The target is a protein kinase from Pseudomonadota, or possibly one domain of it. Its binding site is a largely helical surface, with hydrophobic side chains bordered by polar residues and loops.

Target sequence: MNSTSETTYLNTIGGLLSLMLGKSPDGKKLSVYESQAAIISAMLAYHDGKPGISARTMEEKFAAANRSIKTS

Starting design, a 93-residue minibinder: EDLAKLIILLAGLAVREFVDDEEAVKRIEEKIERANGRSPEEYEALLQPIINTVRTGASNKYARTALVERLQAALKEARKEIKKEEEEEKKAS

Folding the sequences together gives this model.
């Protein structure tokens, strides 16, 4: 994967996480998820046992995504 | 690979959270469950219906706009990868 594609995908992930953990302009929570850990737990619950879907992998990629969108 | 797979799975959670049409949500979840997620063509084939479902089914205007914008960027990148792979296959043959 080249760095341009990686950045685009990381920013997509970061944007989705920010939306799901954030609030609308009127101050209401947009989703039921209170933390990144809650999102990871839900993904594991729905996709348990799939290759590349582990808490460790998601934590690493989500951290990279948060850094990427912050730097952009 | 792993990033594109995570995008698809996270988008599935977003569809479940923001789309009111339960039948549409179920169709997306089944597509995701059956996918192996190994090629840009497969990612593109999953992203297009997810975007369509959000556009027509998400009632929160702010969330709908934000989701579509992010998923469209990922779709555009997947399409670039498909074009690169086609060019590399031509050179290899």
């Amino acid at each position: 994967m080249n760095s341009t594609s990686e950045t685009t995908y990381l920013n997509t992930i970061g944007g989705l996480l920010s939306l799901m953990l954030g609030k609308s302009p009127d101050g209401k929570k947009l989703s039921v998820y209170e933390s990144q850990a809650a999102i990871i737990s839900a993904m594991l619950a729905y996709h348990d046992g799939k290759p590349g879907i582990s808490a460790r992998t998601m934590e690493e990629k989500f951290a990279a995504a948060n850094r990427s969108i912050k730097t952009s | 690979e792993d990033l594109a797979k995570l995008i698809i799975l996270l988008a599935g959670l977003a569809v479940r959270e923001f789309v009111d049409d339960e039948e549409a949500v179920k169709r997306i979840e089944e597509k995701i469950e059956r996918a192996n997620g190994r090629s840009p063509e497969e990612y593109e084939a999953l992203l297009q219906p997810i975007i369509n479902t959000v556009r027509t089914g998400a009632s929160n205007k702010y969330a709908r706009t934000a989701l579509v914008e992010r998923l469209q960027a990922a779709l555009k990148e997947a399409r670039k990868e498909i074009k690169k792979e086609e060019e590399e296959e031509k050179k290899a043959s």

The binder's first helix lies against target residues including Y9, I13, L16, M20 and M43, while its fourth runs past target S5, T12 and L19. All structures and binding outcomes here are computed predictions, and none has been measured. Replacements always refer to the binder, and each design is made from and compared with the running best, initially the starting design.

## Design 1

What comes of N36Y/A73V, in a loop and the fourth helix?

Prediction: The pair is predicted to be harmless but no improvement, so the running best stays. Binder N36 has no steady contact, whereas tyrosine lies against target K50, P51 and I53 and hydrogen-bonds to the P51 backbone. Binder K5 loses its own bond to that backbone, so the gain may be only a trade. Valine at 73, like alanine, just grazes target T8.

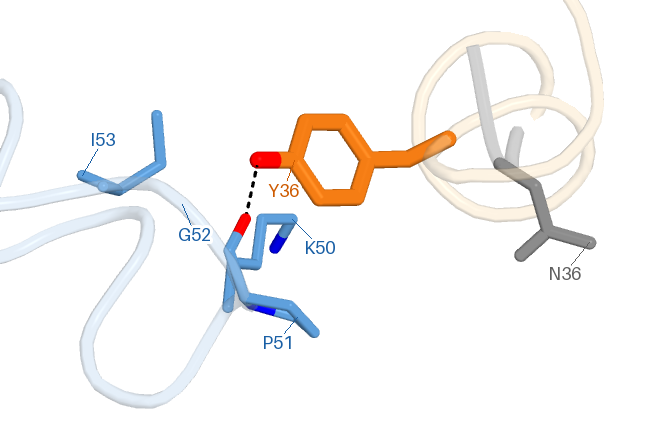
N36Y beside target K50, P51, G52 and I53, with the old side chain gray, the new one orange and target residues blue. Each close-up shows one of several predicted models, with close polar atoms joined by dashes; the text goes by what most predictions agree on, which may be fewer bonds.

## Design 2

What if the same tyrosine has a third-helix partner, as N36Y/N52D?

Prediction: Expected binding hardly moves, and neither replacement is kept. Binder Y36 again bonds to the backbone of target P51, while binder K5 gives up that bond and its contact with target I53. Position 52 has no lasting contact as either asparagine or aspartate.

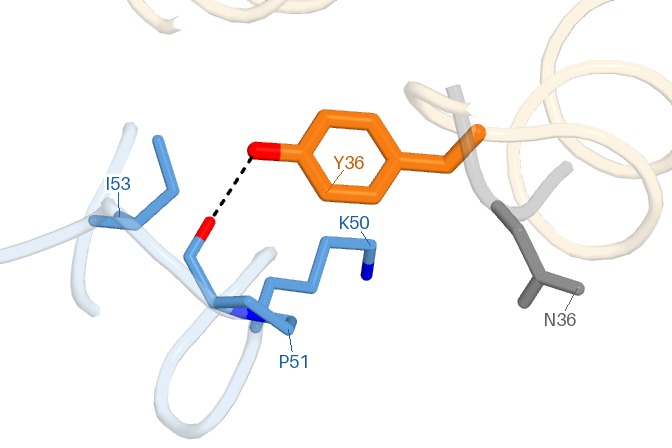
N36Y with target K50, P51 and I53.

## Design 3

How does E1M/L9M/A78I fare, at the binder's N-terminus and in its first and fourth helices?

Prediction: This set is predicted to be helpful, and it becomes the running best. Binder E1 only brushes target M1, but methionine settles on target I53. Binder M9 keeps leucine's contacts with target H47 and I53 and adds M43. Isoleucine at 78 packs against target Y9, which alanine hardly reaches. Added hydrophobic contact plausibly explains the gain, though no single replacement can take the credit.

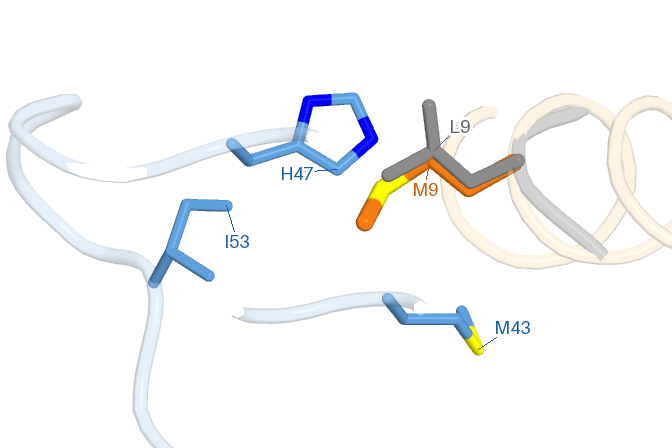
L9M with target M43, H47 and I53.

## Design 4

What does M1R/A63M/A74G do at the N-terminus and along the fourth helix?

Prediction: It is predicted to be harmful and is dropped. Arginine loses methionine's contact with target I53. Glycine at 74 scarcely reaches target Y9 and T12, where alanine fits closely, and may also loosen the helix. These costs appear to outweigh the fuller contact of binder M63 with target L19 and L30.

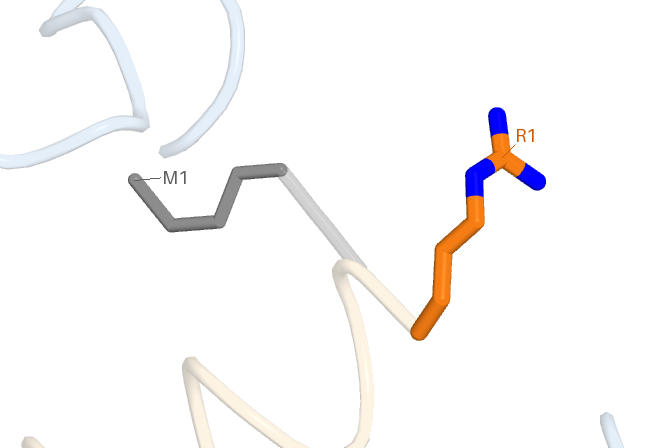
M1R, with the old binder laid onto the new pose and no target residue near enough to draw.

## Design 5

Does I32T/A66L/E77R, in the second and fourth helices, change anything?

Prediction: The predicted effect is neutral, leaving the running best in place. Arginine at 77 loses glutamate's hydrogen bond to target S5 but still lies along S5, T8 and Y9, and reaches T4. Leucine at 66 meets target L19 just as alanine does, and position 32 remains at the fringe, near target K50.

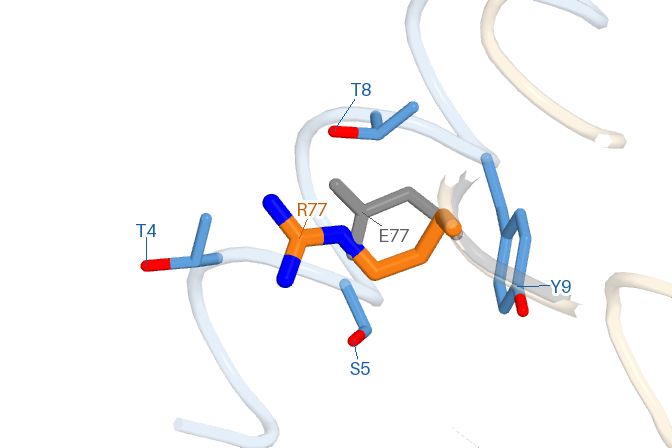
E77R with target T4, S5, T8 and Y9.

## Design 6

What follows from A4E/L10K/L67V, in the first and fourth helices?

Prediction: The combination is predicted to be very harmful and is discarded. The binder can no longer be placed reliably, so its new contacts are unknown. In the running best, binder L10 nestles among target I13, L16, L17, M20 and M43, while binder A4 grazes target Y9 and binder L67 rests on target L19. Burying a charged lysine in the hydrophobic patch is the likeliest cause, although the other replacements may contribute.

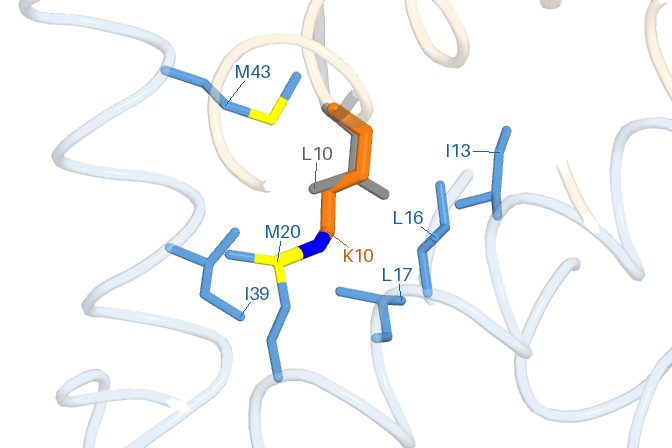
L10K with target I13, L16, L17, M20, I39 and M43.

## Design 7

How about L3F/L67S, which enlarges a first-helix side chain and shrinks one in the fourth?

Prediction: Together they are predicted to be harmless, with no gain to carry forward. Phenylalanine at 3 meets the same target residues as leucine: E6, Y9, L10 and K61. Serine at 67 largely lets go of target L19, suggesting that this leucine contact is dispensable.

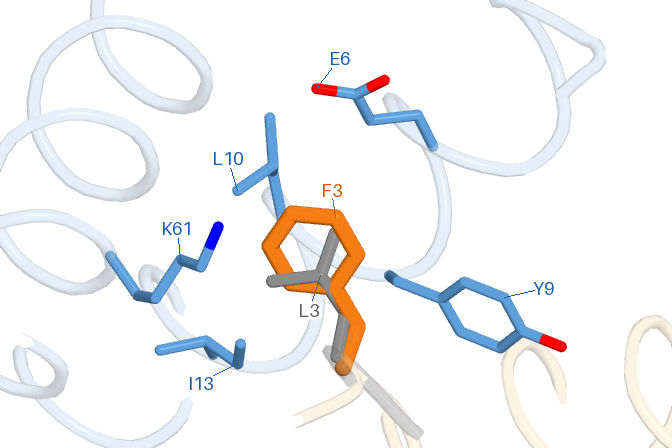
L3F with target E6, Y9, L10, I13 and K61.

## Design 8

Where does L13M/R70K/E77L, across those same two helices, leave the binder?

Prediction: The changes are predicted to be harmful, so the running best stands. Binder L13 contacts target A42, M43 and Y46; methionine keeps M43 but shifts toward target M20, Y33 and I39. Lysine at 70 retains target G15 and loses T12, and leucine at 77 cannot form the side-chain hydrogen bond to target S5. Design 5 tolerates losing that bond, so the altered packing may matter more.

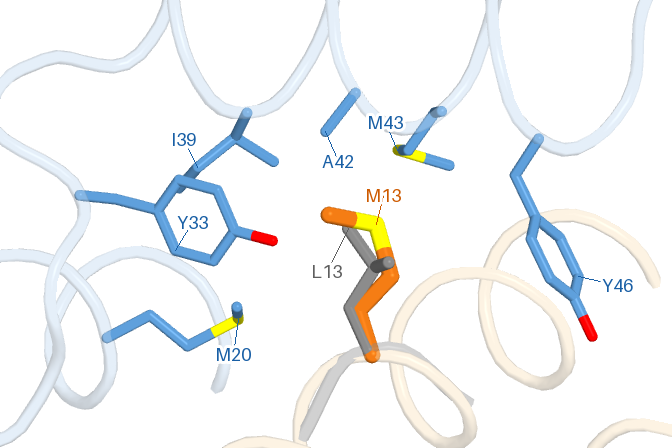
L13M with target M20, Y33, I39, A42, M43 and Y46.

## Design 9

What is the effect of I7P/I32S/A66F, spread over the first, second and fourth helices?

Prediction: A harmful effect is predicted, and none is retained. Proline at 7 still meets target Y9, T12 and I13, serine at 32 gains a backbone hydrogen bond to target K50, and phenylalanine at 66 adds target G15 to L19. However, binder M1 loses target I53, and binder M9 loses target M43. Proline lacks the amide hydrogen that helices rely on, so it may disturb the first helix.

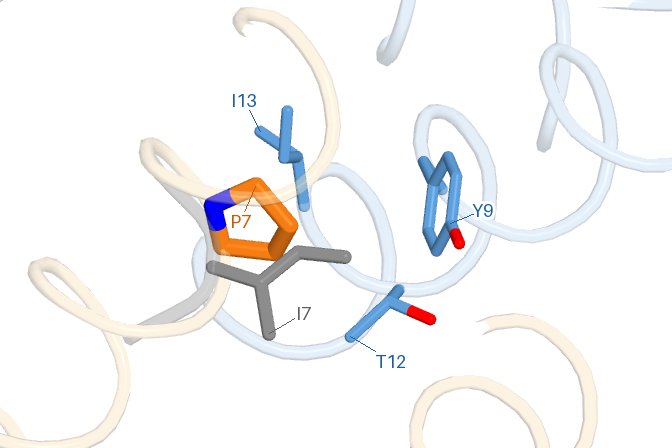
I7P with target Y9, T12 and I13.

## Design 10

What happens with M1L/K90A, at opposite ends of the binder?

Prediction: This pair is predicted to be harmful and is set aside. Leucine at 1 keeps methionine's contact with target I53 and adds T57, while position 90 has no stable contact before or after. The contacts do not explain the decline.

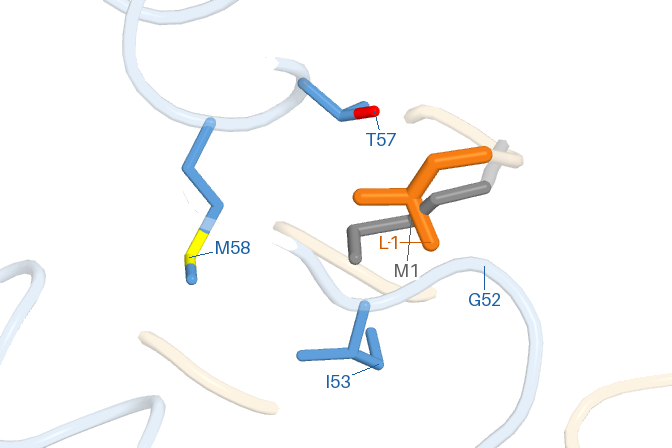
M1L with target G52, I53, T57 and M58.

## Design 11

How does the binder respond to M9V/I32D/L67F, in its first, second and fourth helices?

Prediction: These replacements are predicted to be harmful, and the running best is unchanged. The shorter valine at 9 holds target M43 and H47 but loses I53. Aspartate at 32 loses isoleucine's faint contacts, and phenylalanine at 67 leans on target L16 instead of L19. Valine's modest helix propensity, the new charge or the bulky ring could each play a part.

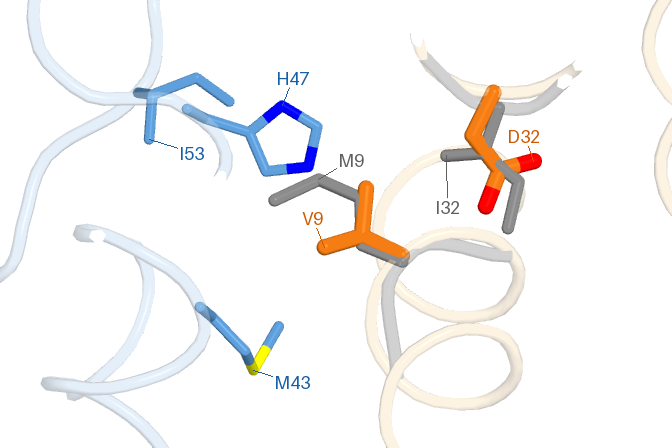
M9V/I32D with target M43, H47 and I53.

## Design 12

What about I32W/N60D/Y62D, in the second helix, a loop and the fourth helix?

Prediction: Predicted to be harmful, this design goes no further. Binder Y62 spreads over target L19, S24, P25 and L30, and aspartate holds none of them. Losing that aromatic cover is the most plausible cause. Tryptophan at 32 gains packing against target Y46 and H47, apparently without compensating, and position 60 still only skims target L30.

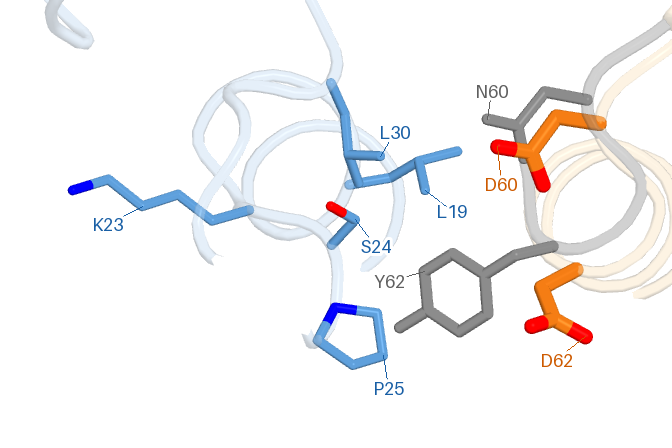
Y62D/N60D with target L19, K23, S24, P25 and L30.

## Design 13

Does M9A/F18M/A73I, in the first and fourth helices, shift the balance?

Prediction: The set is predicted to be harmless, but does not displace the running best. Alanine at 9 loses target I53, as valine does, so that loss alone is unlikely to explain design 11. Methionine at 18 keeps phenylalanine's contacts with target L19 and L30 and adds M20, perhaps offsetting a cost. Position 73 stays peripheral.

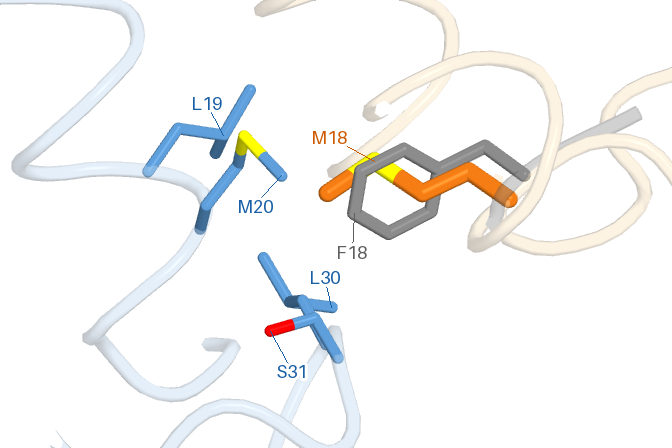
F18M with target L19, M20, L30 and S31.

## Design 14

What results from A4M/L67A, which adds bulk to the first helix and trims the fourth?

Prediction: The pair is predicted to be helpful, and both enter the running best. Methionine at 4 rests against target Y9, which alanine only grazes; its flexible, sulfur-containing chain suits an aromatic neighbor. Alanine at 67 gives up most of leucine's contact with target L19, much as serine does in design 7. The new packing may supply the gain, but neither replacement is tested alone.

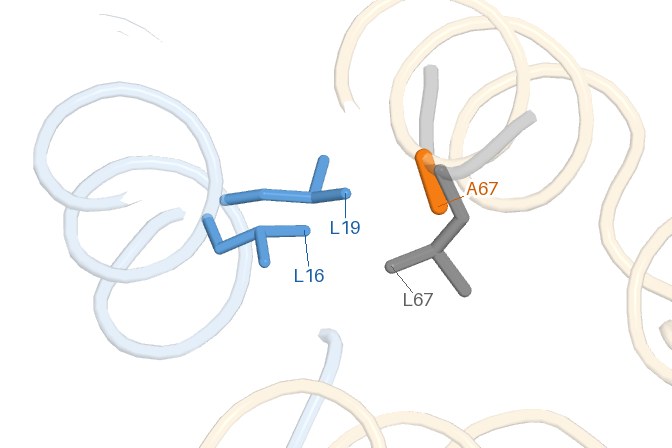
L67A with target L16 and L19.

## Design 15

How does the loop tyrosine behave alongside a fourth-helix replacement, in N36Y/R70I?

Prediction: Little change is predicted, so neither is adopted. This time binder Y36 finds no steady partner. Isoleucine at 70 loses the backbone hydrogen bond to target T12 seen with arginine, but retains packing against T12 and G15 and adds L16. Hydrophobic contact may substitute for the bond.

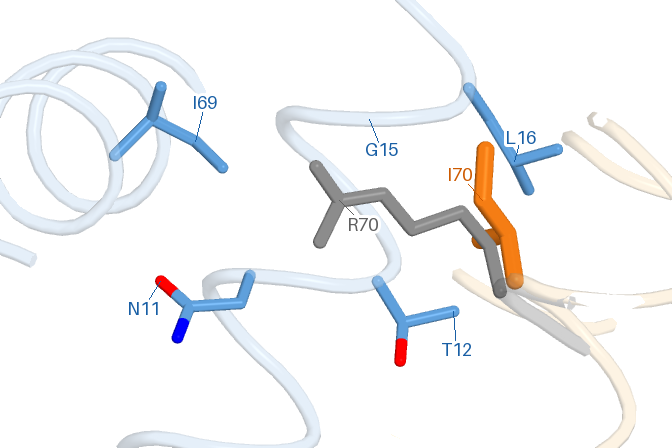
R70I with target N11, T12, G15, L16 and I69.

## Design 16

What does L10Y/E33R/R70F bring to the first, second and fourth helices?

Prediction: It is predicted to be very harmful and is rejected. Tyrosine at 10 keeps leucine's contacts with target I13, L16, L17 and M20, adds I39, M43 and F62, and hydrogen-bonds to the L17 backbone. Phenylalanine at 70 adds target L19, while position 33 stays marginal. These added contacts do not account for the drop. A large ring with a polar tip may fit the hydrophobic patch poorly, though its effect is not isolated.

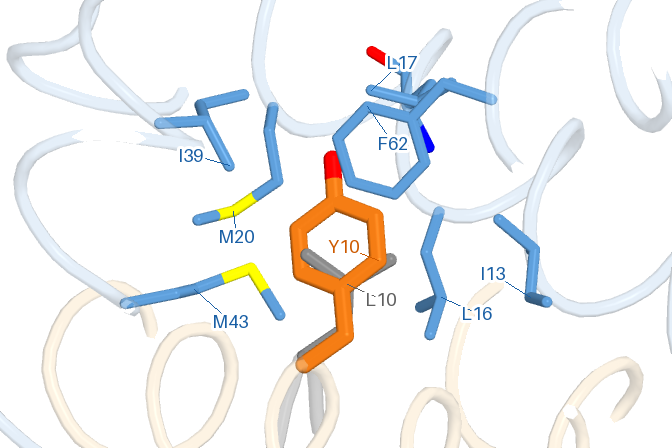
L10Y with target I13, L16, L17, M20, I39, M43 and F62.

## The overall best

Design 14 is the overall best, carrying E1M/A4M/L9M/L67A/A78I relative to the start. It is predicted to bind better than the starting design, and its interface is modelled with confidence.

Final sequence: MDLMKLIIMLAGLAVREFVDDEEAVKRIEEKIERANGRSPEEYEALLQPIINTVRTGASNKYARTAAVERLQAALKEIRKEIKKEEEEEKKAS

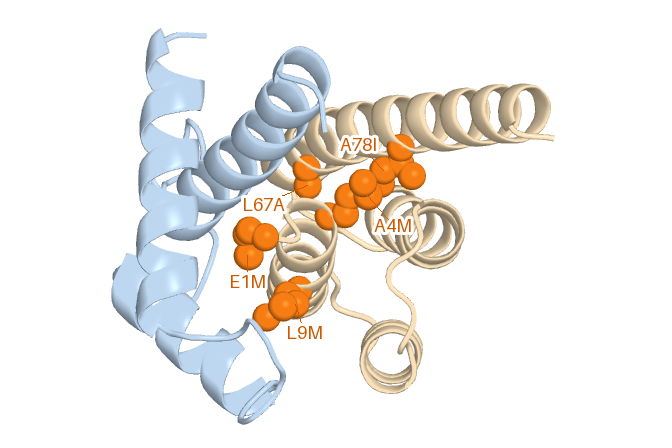
The whole final complex, with the target pale blue, the binder pale orange and side chains that differ from the start as orange spheres.

## What does this target want from a binder?

The predictions favor a hydrophobic face on the first helix, built from binder L3, L6, I7, M9, L10, L13 and F18, with L10 against target I13, L16, L17 and M20. On the fourth helix they favor aromatic Y62 over target L19 and the adjoining loop, and small A74 beside target Y9 and T12. Both improvements add nonpolar bulk against target Y9, through binder I78 and M4, although each comes with other replacements. Methionine is the best-supported choice at binder position 1.

Binder E17, R70 and E77 supply hydrogen bonds, but designs with isoleucine at 70 or arginine at 77 hold level. A small side chain suffices at binder position 67, and tyrosine at 36 brings no predicted benefit.

Judging from combined replacements, the predictions most strongly disfavor lysine or tyrosine at binder position 10. They also argue against proline at 7, glycine at 74 and aspartate at 62. They favor intact helices and nonpolar side chains sized to the space available.